Interviewer: The target is a DNA polymerase III delta N-terminal domain-containing protein from the unclassified Microgenomates group, possibly just one domain of it: MTNFLFHGEDQVGSRQFLIEQLDLARKSSQEIRSLDGSKLTARDLESTLATTNLFASETIVIENLFSRLKSKDKESCLKLIYAYSGPKQLCLWEPKEIAKTPLAKLNSSWKITLAKLPTQLFTFLDSLYPGNLSRALTLFHQLLSSFLCSRAS

The starting design is a 69-residue minibinder: DEDEEDEELLELAKSMPFNESVEEFLEYLIENVGILLEEEEEDEEVSARLARVGRILERLLRYFRENNQ

Co-folded model of the target and the binder:
């Protein structure tokens, strides 16, 4: 069973990765259950992970867990995630890039996908003013090529 | 002057190749700027810059669609 974590500053890209994974789960007749990781207690998470669904396999989506404010609940939830070896598929989504140290504690069942904003994004956006057409077009093509390449992988 | 900006944006839209990838890319940019705007709501200078960029991108997408109908 592969568990997934999608993170990074390109929220459109990371959200699309999550949606694609959830579409695969639905095609396999899995039930999708979503949890708000920013408000999640360890008790609720433990209960969710332990509950058996006799009629369908489950995919559990947890958003904002690593990126939530530091708390005892956050620490306890992360301990459950790090130790998790159950039959349910977990999909974590984070609205920002998570540091490598907390991610390194995830076991080998996790596939971690980083969605980076294109490095030239703000350069292009700043180029959109009168009299700058040639440069804006050049930057647009560079940015478009990067966008198309990232989607092909 | 908004009229001059619109003329430049129209010329930029005409210079873009007509295909679904360009439209999808422009929509991607608009959505990302919107997310960034929500995240930087408390910084007035950053918010104003992002809002302006968002409006420019929306007009660019509109011109692109109109030019390639």
């Amino acid at each position: 069973m592969t568990n997934f974590l999608f993170h990074g500053e390109d929220q459109v890209g990371s959200r699309q990765f999550l949606i694609e994974q959830l579409d695969l789960a639905r095609k396999s007749s899995q039930e999708i259950r979503s949890l708000d990781g920013s408000k999640l207690t360890a008790r609720d998470l433990e209960s969710t992970l332990a509950t058996t669904n006799l009629f369908a396999s489950e995919t559990i989506v947890i958003e904002n867990l690593f990126s939530r404010l530091k708390s005892k609940d956050k620490e306890s939830c992360l301990k459950l995630i790090y130790a998790y070896s159950g039959p349910k598929q977990l999909c974590l989504w984070e609205p920002k890039e998570i540091a490598k140290t907390p991610l390194a504690k995830l076991n080998s069942s996790w596939k971690i996908t980083l969605a980076k904003l294109p490095t030239q994004l703000f350069t292009f956006l700043d180029s959109l003013y009168p009299g700058n057409l040639s440069r804006a077009l050049t930057l647009f093509h560079q940015l478009l090529s990067s966008f198309l390449c990232s989607r092909a992988s | 002057d908004e009229d001059e900006e619109d003329e430049e944006l129209l010329e930029l839209a005409k210079s873009m190749p007509f295909n679904e990838s360009v439209e999808e890319f422009l929509e991607y940019l608009i959505e990302n700027v919107g997310i960034l705007l929500e995240e930087e709501e408390e910084d007035e200078e950053v918010s104003a810059r992002l809002a302006r960029v968002g409006r420019i991108l929306e007009r660019l997408l509109r011109y692109f669609r109109e030019n390639n109908q």

Where do they meet?

Designer: The binder's three helices cover a largely hydrophobic surface running from target Phe122 to Phe147. Its second helix also reaches target Asp10, Gln11, Val12 and Arg151. All structures and outcomes here are model predictions, untested by experiment.

Interviewer: Would the binder bind better or worse after changing glutamate 31 to leucine, in helix 2?

Designer: Neither, the prediction is similar. Both side chains rest against target Val12, so glutamate's carbon stem may already supply what that contact needs. Glu31 stays.

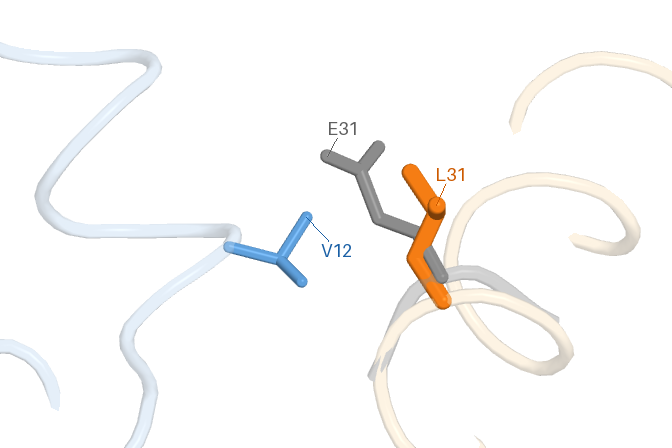
Glutamate 31 to leucine beside target Val12, with the old side chain gray, the new one orange and target residues blue. In every panel, a dashed line is a polar contact in that particular model; the text follows the consensus of the predictions, so the two can differ.

Interviewer: Would isoleucine 56 to phenylalanine, in helix 3, bind better or worse than the working design?

Designer: About the same, as modelled. The ring meets target Leu128 just as isoleucine does, and the extra bulk finds no new partner. Ile56 stays.

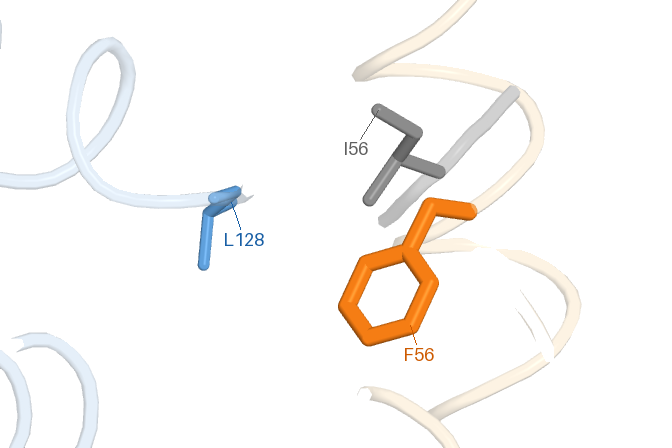
Isoleucine 56 to phenylalanine beside target Leu128.

Interviewer: Is the variant with leucine 36 to methionine, in helix 2, predicted to be the better binder?

Designer: Yes, predicted better. Leucine contacts target Phe122, while the longer, more flexible methionine also reaches Leu117, plausibly filling this hydrophobic patch more fully. Elsewhere, binder Ser21 gains contact with target Leu148, and binder Asn32 hydrogen-bonds to target Asp10. Met36 enters the working design.

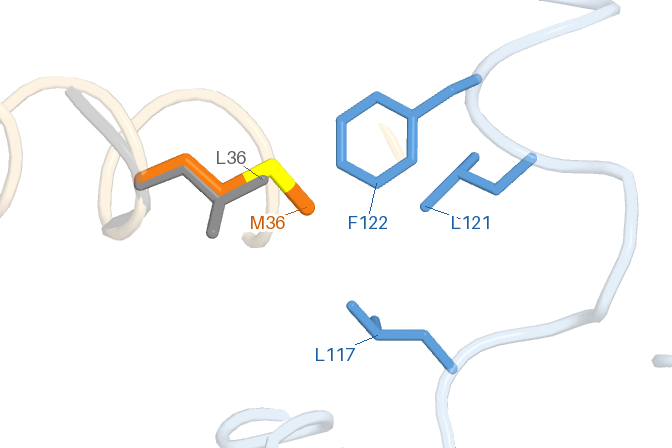
Leucine 36 to methionine with target Leu117, Leu121 and Phe122.

Interviewer: Is it a worse binder after phenylalanine 25 to tyrosine, in helix 2?

Designer: No, predicted binding is about the same, but the pose changes. Phenylalanine sits among target Phe140, Leu143, Leu144 and Phe147, whereas tyrosine lies against Leu125 and hydrogen-bonds to Asp126. The hydroxyl may be unwelcome in the original oily cluster. Phe25 stays.

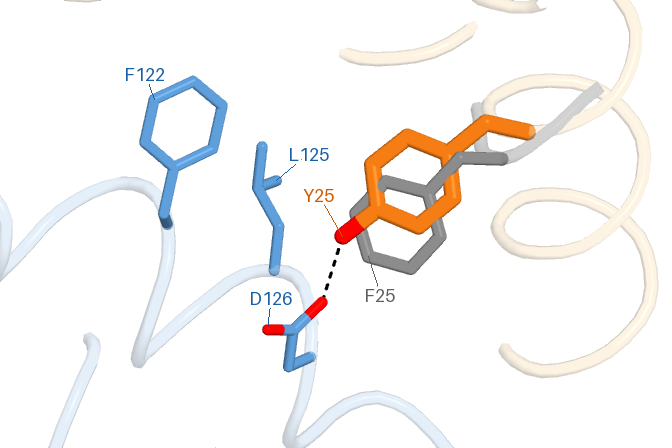
Phenylalanine 25 to tyrosine, with the old binder laid onto the new pose, near target Phe122, Leu125 and Asp126.

Interviewer: True or false: asparagine 32 to aspartate, in helix 2, binds less tightly than the working design.

Designer: True, the prediction is far worse, with no reliable placement of the binder. Asparagine hydrogen-bonds to target Asp10 and contacts Val12. Aspartate has nearly the same shape but lacks the amide donor and carries a negative charge, which Asp10 probably repels. Asn32 stays.

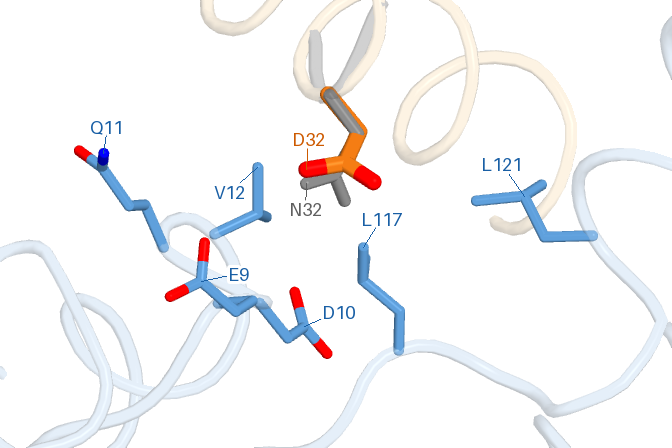
Asparagine 32 to aspartate, with the variant laid onto the earlier pose, near target Asp10, Val12, Leu117 and Leu121.

Interviewer: True or false: proline 17 to isoleucine, in the loop after helix 1, would favor binding.

Designer: False; predicted binding is essentially unaffected. Proline touches target His141, while isoleucine finds no consistent partner. Binder Arg52 gains a hydrogen bond to the backbone of target Leu128, but binder Asn32, Arg49 and Leu57 lose their links to target Asp10, Asp126 and Leu125, respectively. The contacts don't explain why this evens out. Pro17 stays.

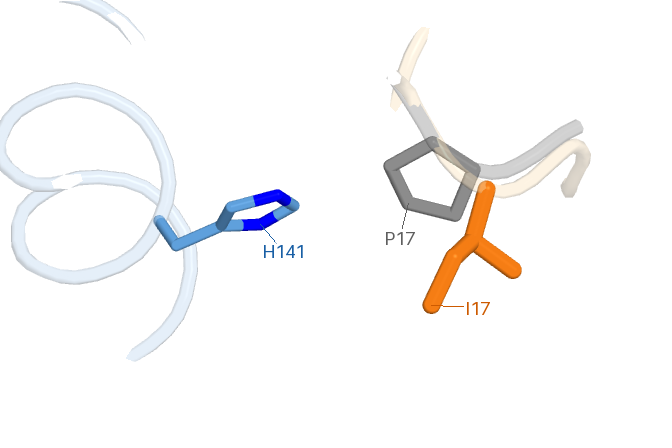
Proline 17 to isoleucine near target His141.

Interviewer: Back in helix 2, is binding better or worse after methionine 36 to asparagine?

Designer: Worse, in the prediction. Methionine spans target Leu117 and Phe122, but asparagine only grazes Phe122, and the bond from binder Asn32 to target Asp10 goes too. A short polar side chain seems poorly suited to this hydrophobic patch. Met36 stays.

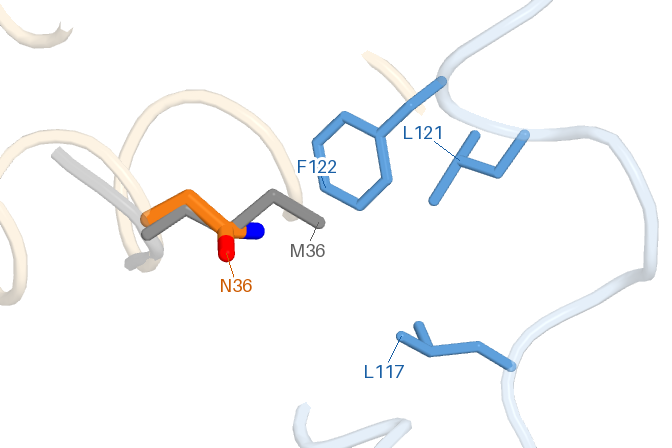
Methionine 36 to asparagine with target Leu117, Leu121 and Phe122.

Interviewer: How does glutamate 8 to phenylalanine, in helix 1, compare with the working design?

Designer: It is predicted to bind far better. Glutamate lies against target Pro130, whereas phenylalanine nestles among Leu128, Tyr129, Pro130, Asn132 and Leu133. This loop and the start of the next helix offer nonpolar surface that a hydrophobic side chain can presumably bury more favorably than a charged one. Phe8 is carried forward.

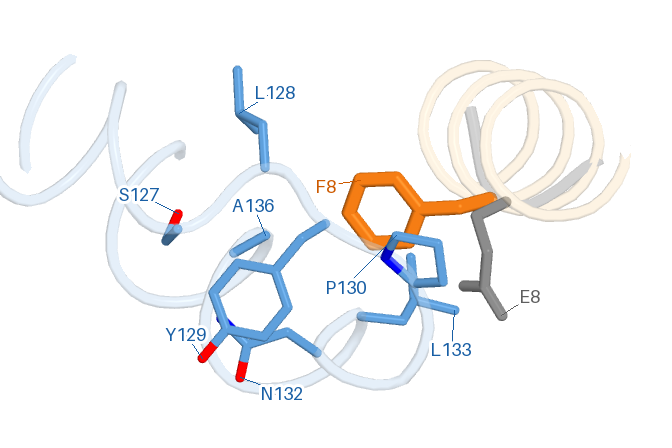
Glutamate 8 to phenylalanine with target Leu128, Tyr129, Pro130, Asn132 and Leu133.

Interviewer: Is serine 15 to alanine, also in helix 1, predicted to make a better binder?

Designer: No, predicted comparable. Both small side chains sit against target Leu137, suggesting that the hydroxyl contributes little. Ser15 stays.

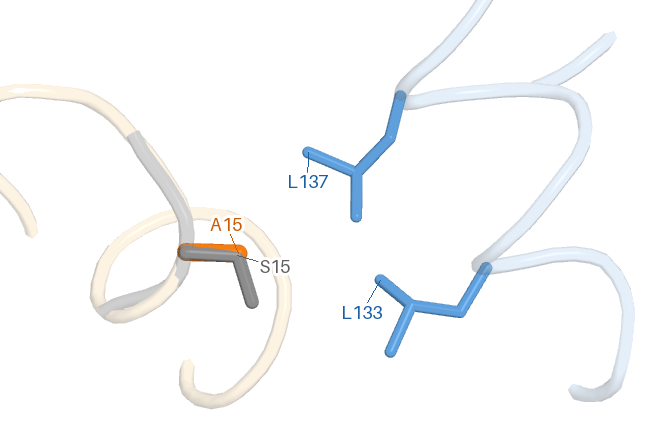
Serine 15 to alanine near target Leu133 and Leu137.

Interviewer: Is the binder worse after asparagine 32 to threonine, in helix 2?

Designer: No, it is predicted to bind better. Threonine gives up asparagine's hydrogen bond to target Asp10 and only brushes Asp10, Val12, Leu117 and Leu121, so the contacts don't readily explain the gain. A compact, neutral side chain may simply fit this partly hydrophobic spot more easily. Thr32 joins the working design.

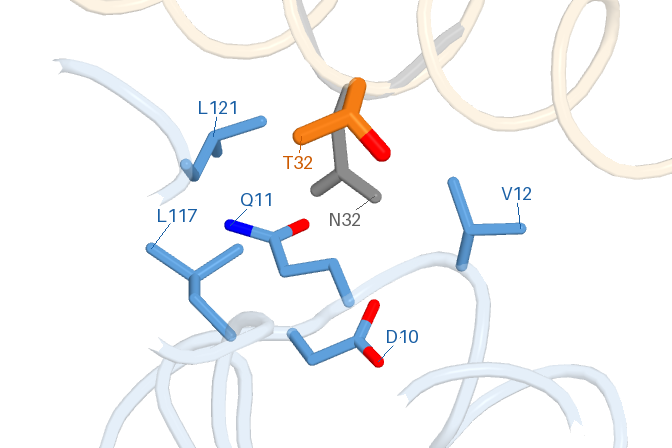
Asparagine 32 to threonine with target Asp10, Val12, Leu117 and Leu121.

Interviewer: True or false: phenylalanine 8 to methionine, in helix 1, weakens binding.

Designer: False; computed binding is roughly equal. Methionine keeps target Leu128, Tyr129 and Pro130 but loses Asn132, Leu133 and Ala136, all of which the ring now touches. Binder Glu5 picks up target Pro130, while binder Ser21 leaves target Leu148. Hydrophobic coverage of the loop seems to matter more than aromaticity. Phe8 stays.

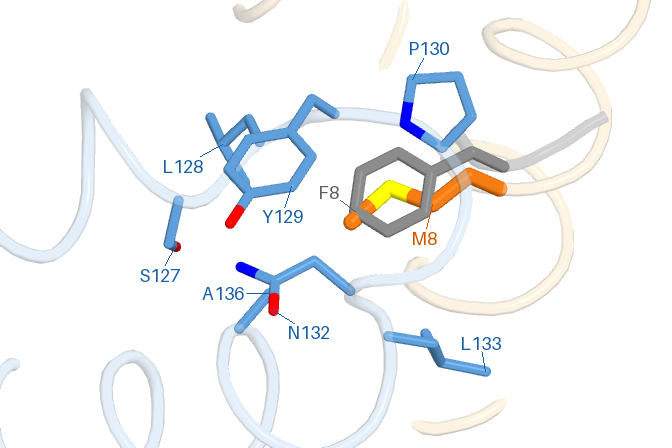
Phenylalanine 8 to methionine with target Leu128, Tyr129, Pro130, Asn132, Leu133 and Ala136.

Interviewer: True or false: threonine 32 to glutamate, in helix 2, would favor binding.

Designer: False; it is predicted to disfavor binding strongly. Threonine's light touches on target Asp10, Val12, Leu117 and Leu121 give way to no lasting contact. Binder Tyr28 also loses its hydrogen bond and packing with target Asp10, and binder Ser21 leaves target Leu148. As with aspartate, negative charge near Asp10 is the likely problem. Thr32 stays.

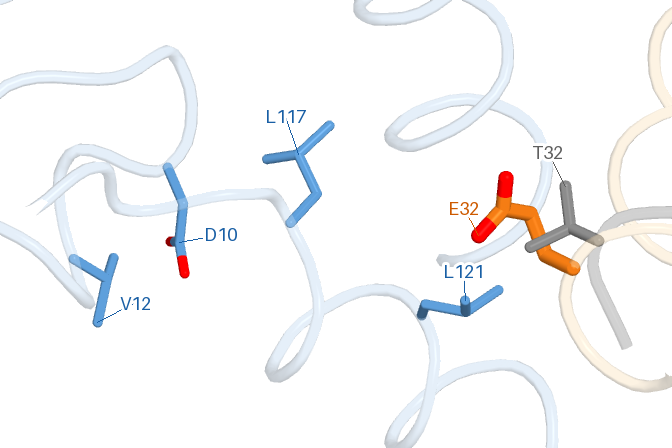
Threonine 32 to glutamate near target Asp10, Val12, Leu117 and Leu121.

Interviewer: Would binding be better or worse after leucine 50 to methionine, in helix 3?

Designer: Neither, it is expected to be similar. Leucine only skims target Phe122, and methionine makes no dependable contact, so this position appears peripheral. Leu50 stays.

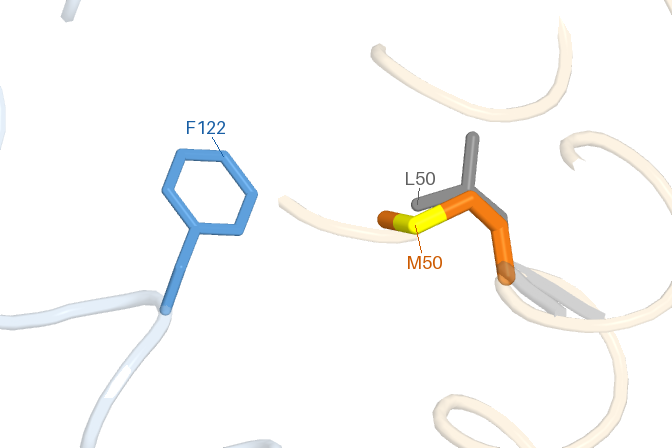
Leucine 50 to methionine near target Phe122.

Interviewer: Would serine 21 to tryptophan, early in helix 2, bind better or worse than the working design?

Designer: Neither; the model puts them about level. Despite its size, tryptophan has the same partner as serine, target Leu148, which suggests an open edge with room to spare. Ser21 stays.

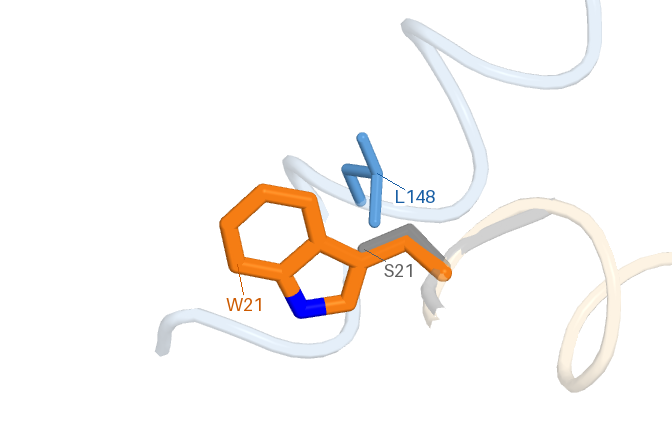
Serine 21 to tryptophan beside target Leu148.

Interviewer: Is phenylalanine 25 to leucine, in helix 2, predicted to give the better binder?

Designer: No, predicted comparable. Leucine keeps the same contacts with target Phe140, Leu143, Leu144 and Phe147. That cluster apparently accepts a nonpolar side chain with or without a ring. Phe25 stays.

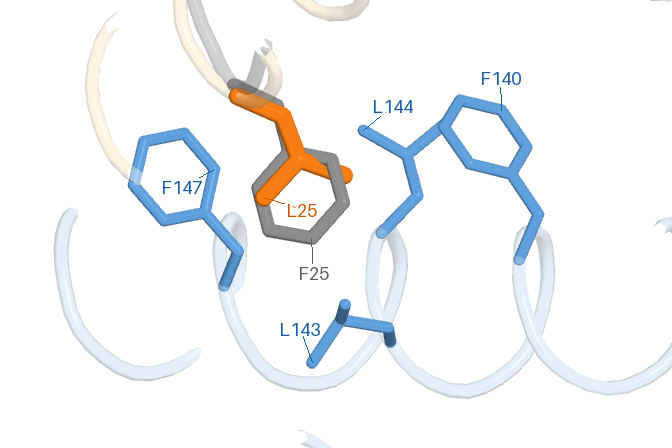
Phenylalanine 25 to leucine with target Phe140, Leu143, Leu144 and Phe147.

Interviewer: Is it a worse binder after tyrosine 28 to valine, in helix 2?

Designer: Yes, far worse by prediction. Tyrosine hydrogen-bonds to target Asp10 and lies against Asp10, Val12, Pro118 and Phe147, bridging distant parts of the target chain. Valine retains only Phe147, and binder Ser21 loses target Leu148. Valine probably lacks the reach, though this substitution cannot separate the ring's contribution from the hydroxyl's. Tyr28 stays.

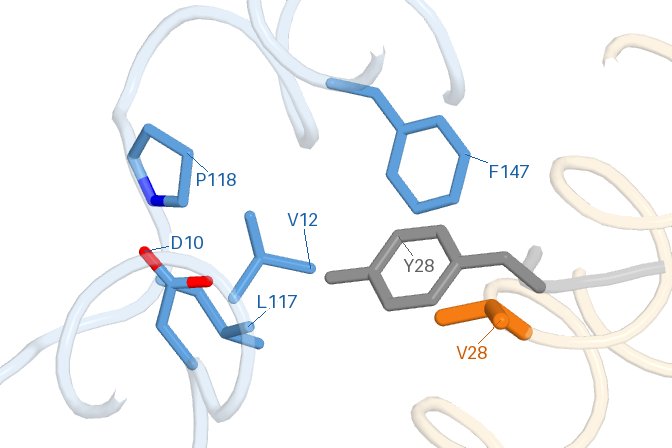
Tyrosine 28 to valine with target Asp10, Val12, Pro118 and Phe147.

Interviewer: True or false: glutamate 11 to alanine, in helix 1, binds less tightly.

Designer: False; predicted binding is roughly equal. Glutamate grazes target Leu133 and alanine settles against it, but that small nonpolar contact seems to add little. Glu11 stays.

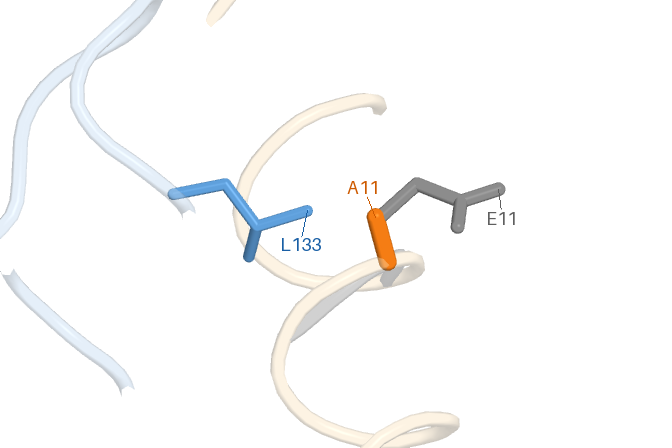
Glutamate 11 to alanine beside target Leu133.

Interviewer: True or false: serine 21 to asparagine, in helix 2, would favor binding.

Designer: False; modelled binding is much the same. Asparagine contacts target Leu148, as serine and tryptophan do, which fits a tolerant edge position. Ser21 stays.

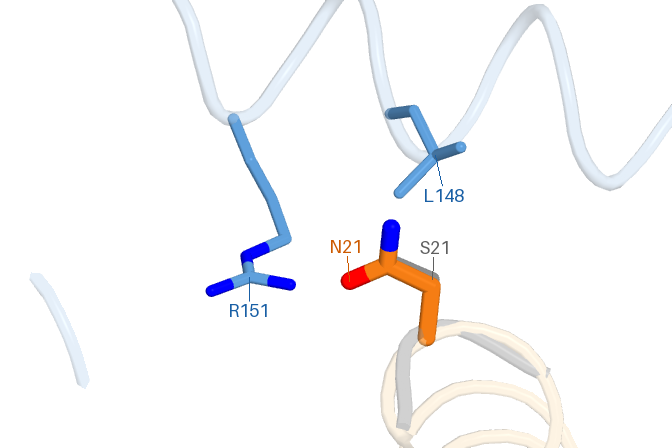
Serine 21 to asparagine near target Leu148 and Arg151.

Interviewer: Which design is best overall?

Designer: The one carrying glutamate 8 to phenylalanine, asparagine 32 to threonine and leucine 36 to methionine. It is predicted to bind far better than the start, with a confidently modelled interface: DEDEEDEFLLELAKSMPFNESVEEFLEYLIETVGIMLEEEEEDEEVSARLARVGRILERLLRYFRENNQ

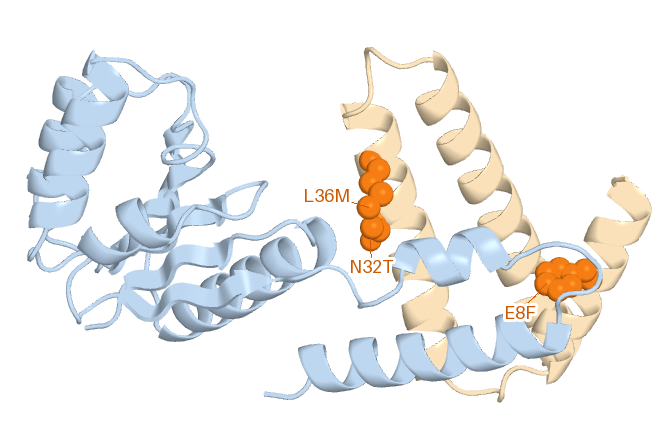
The final complex, with the target pale blue, the binder pale orange and side chains that differ from the start as orange spheres.

Interviewer: What does this target want from a binder?

Designer: The predictions favor a large hydrophobic side chain at binder position 8, phenylalanine or methionine, against the target loop around Pro130. They favor methionine at 36 to span target Leu117 and Phe122, and phenylalanine or leucine at 25 for the cluster around target Phe140. Near target Asp10, they favor tyrosine at 28 and a compact, neutral threonine at 32.

Binder positions 11, 15, 17, 21, 31, 50 and 56 tolerate the substitutions tried, without clear gain. The predictions argue against negative charge at 32, a short polar side chain at 36, and trading the reach and hydrogen bond of Tyr28 for something as small as valine.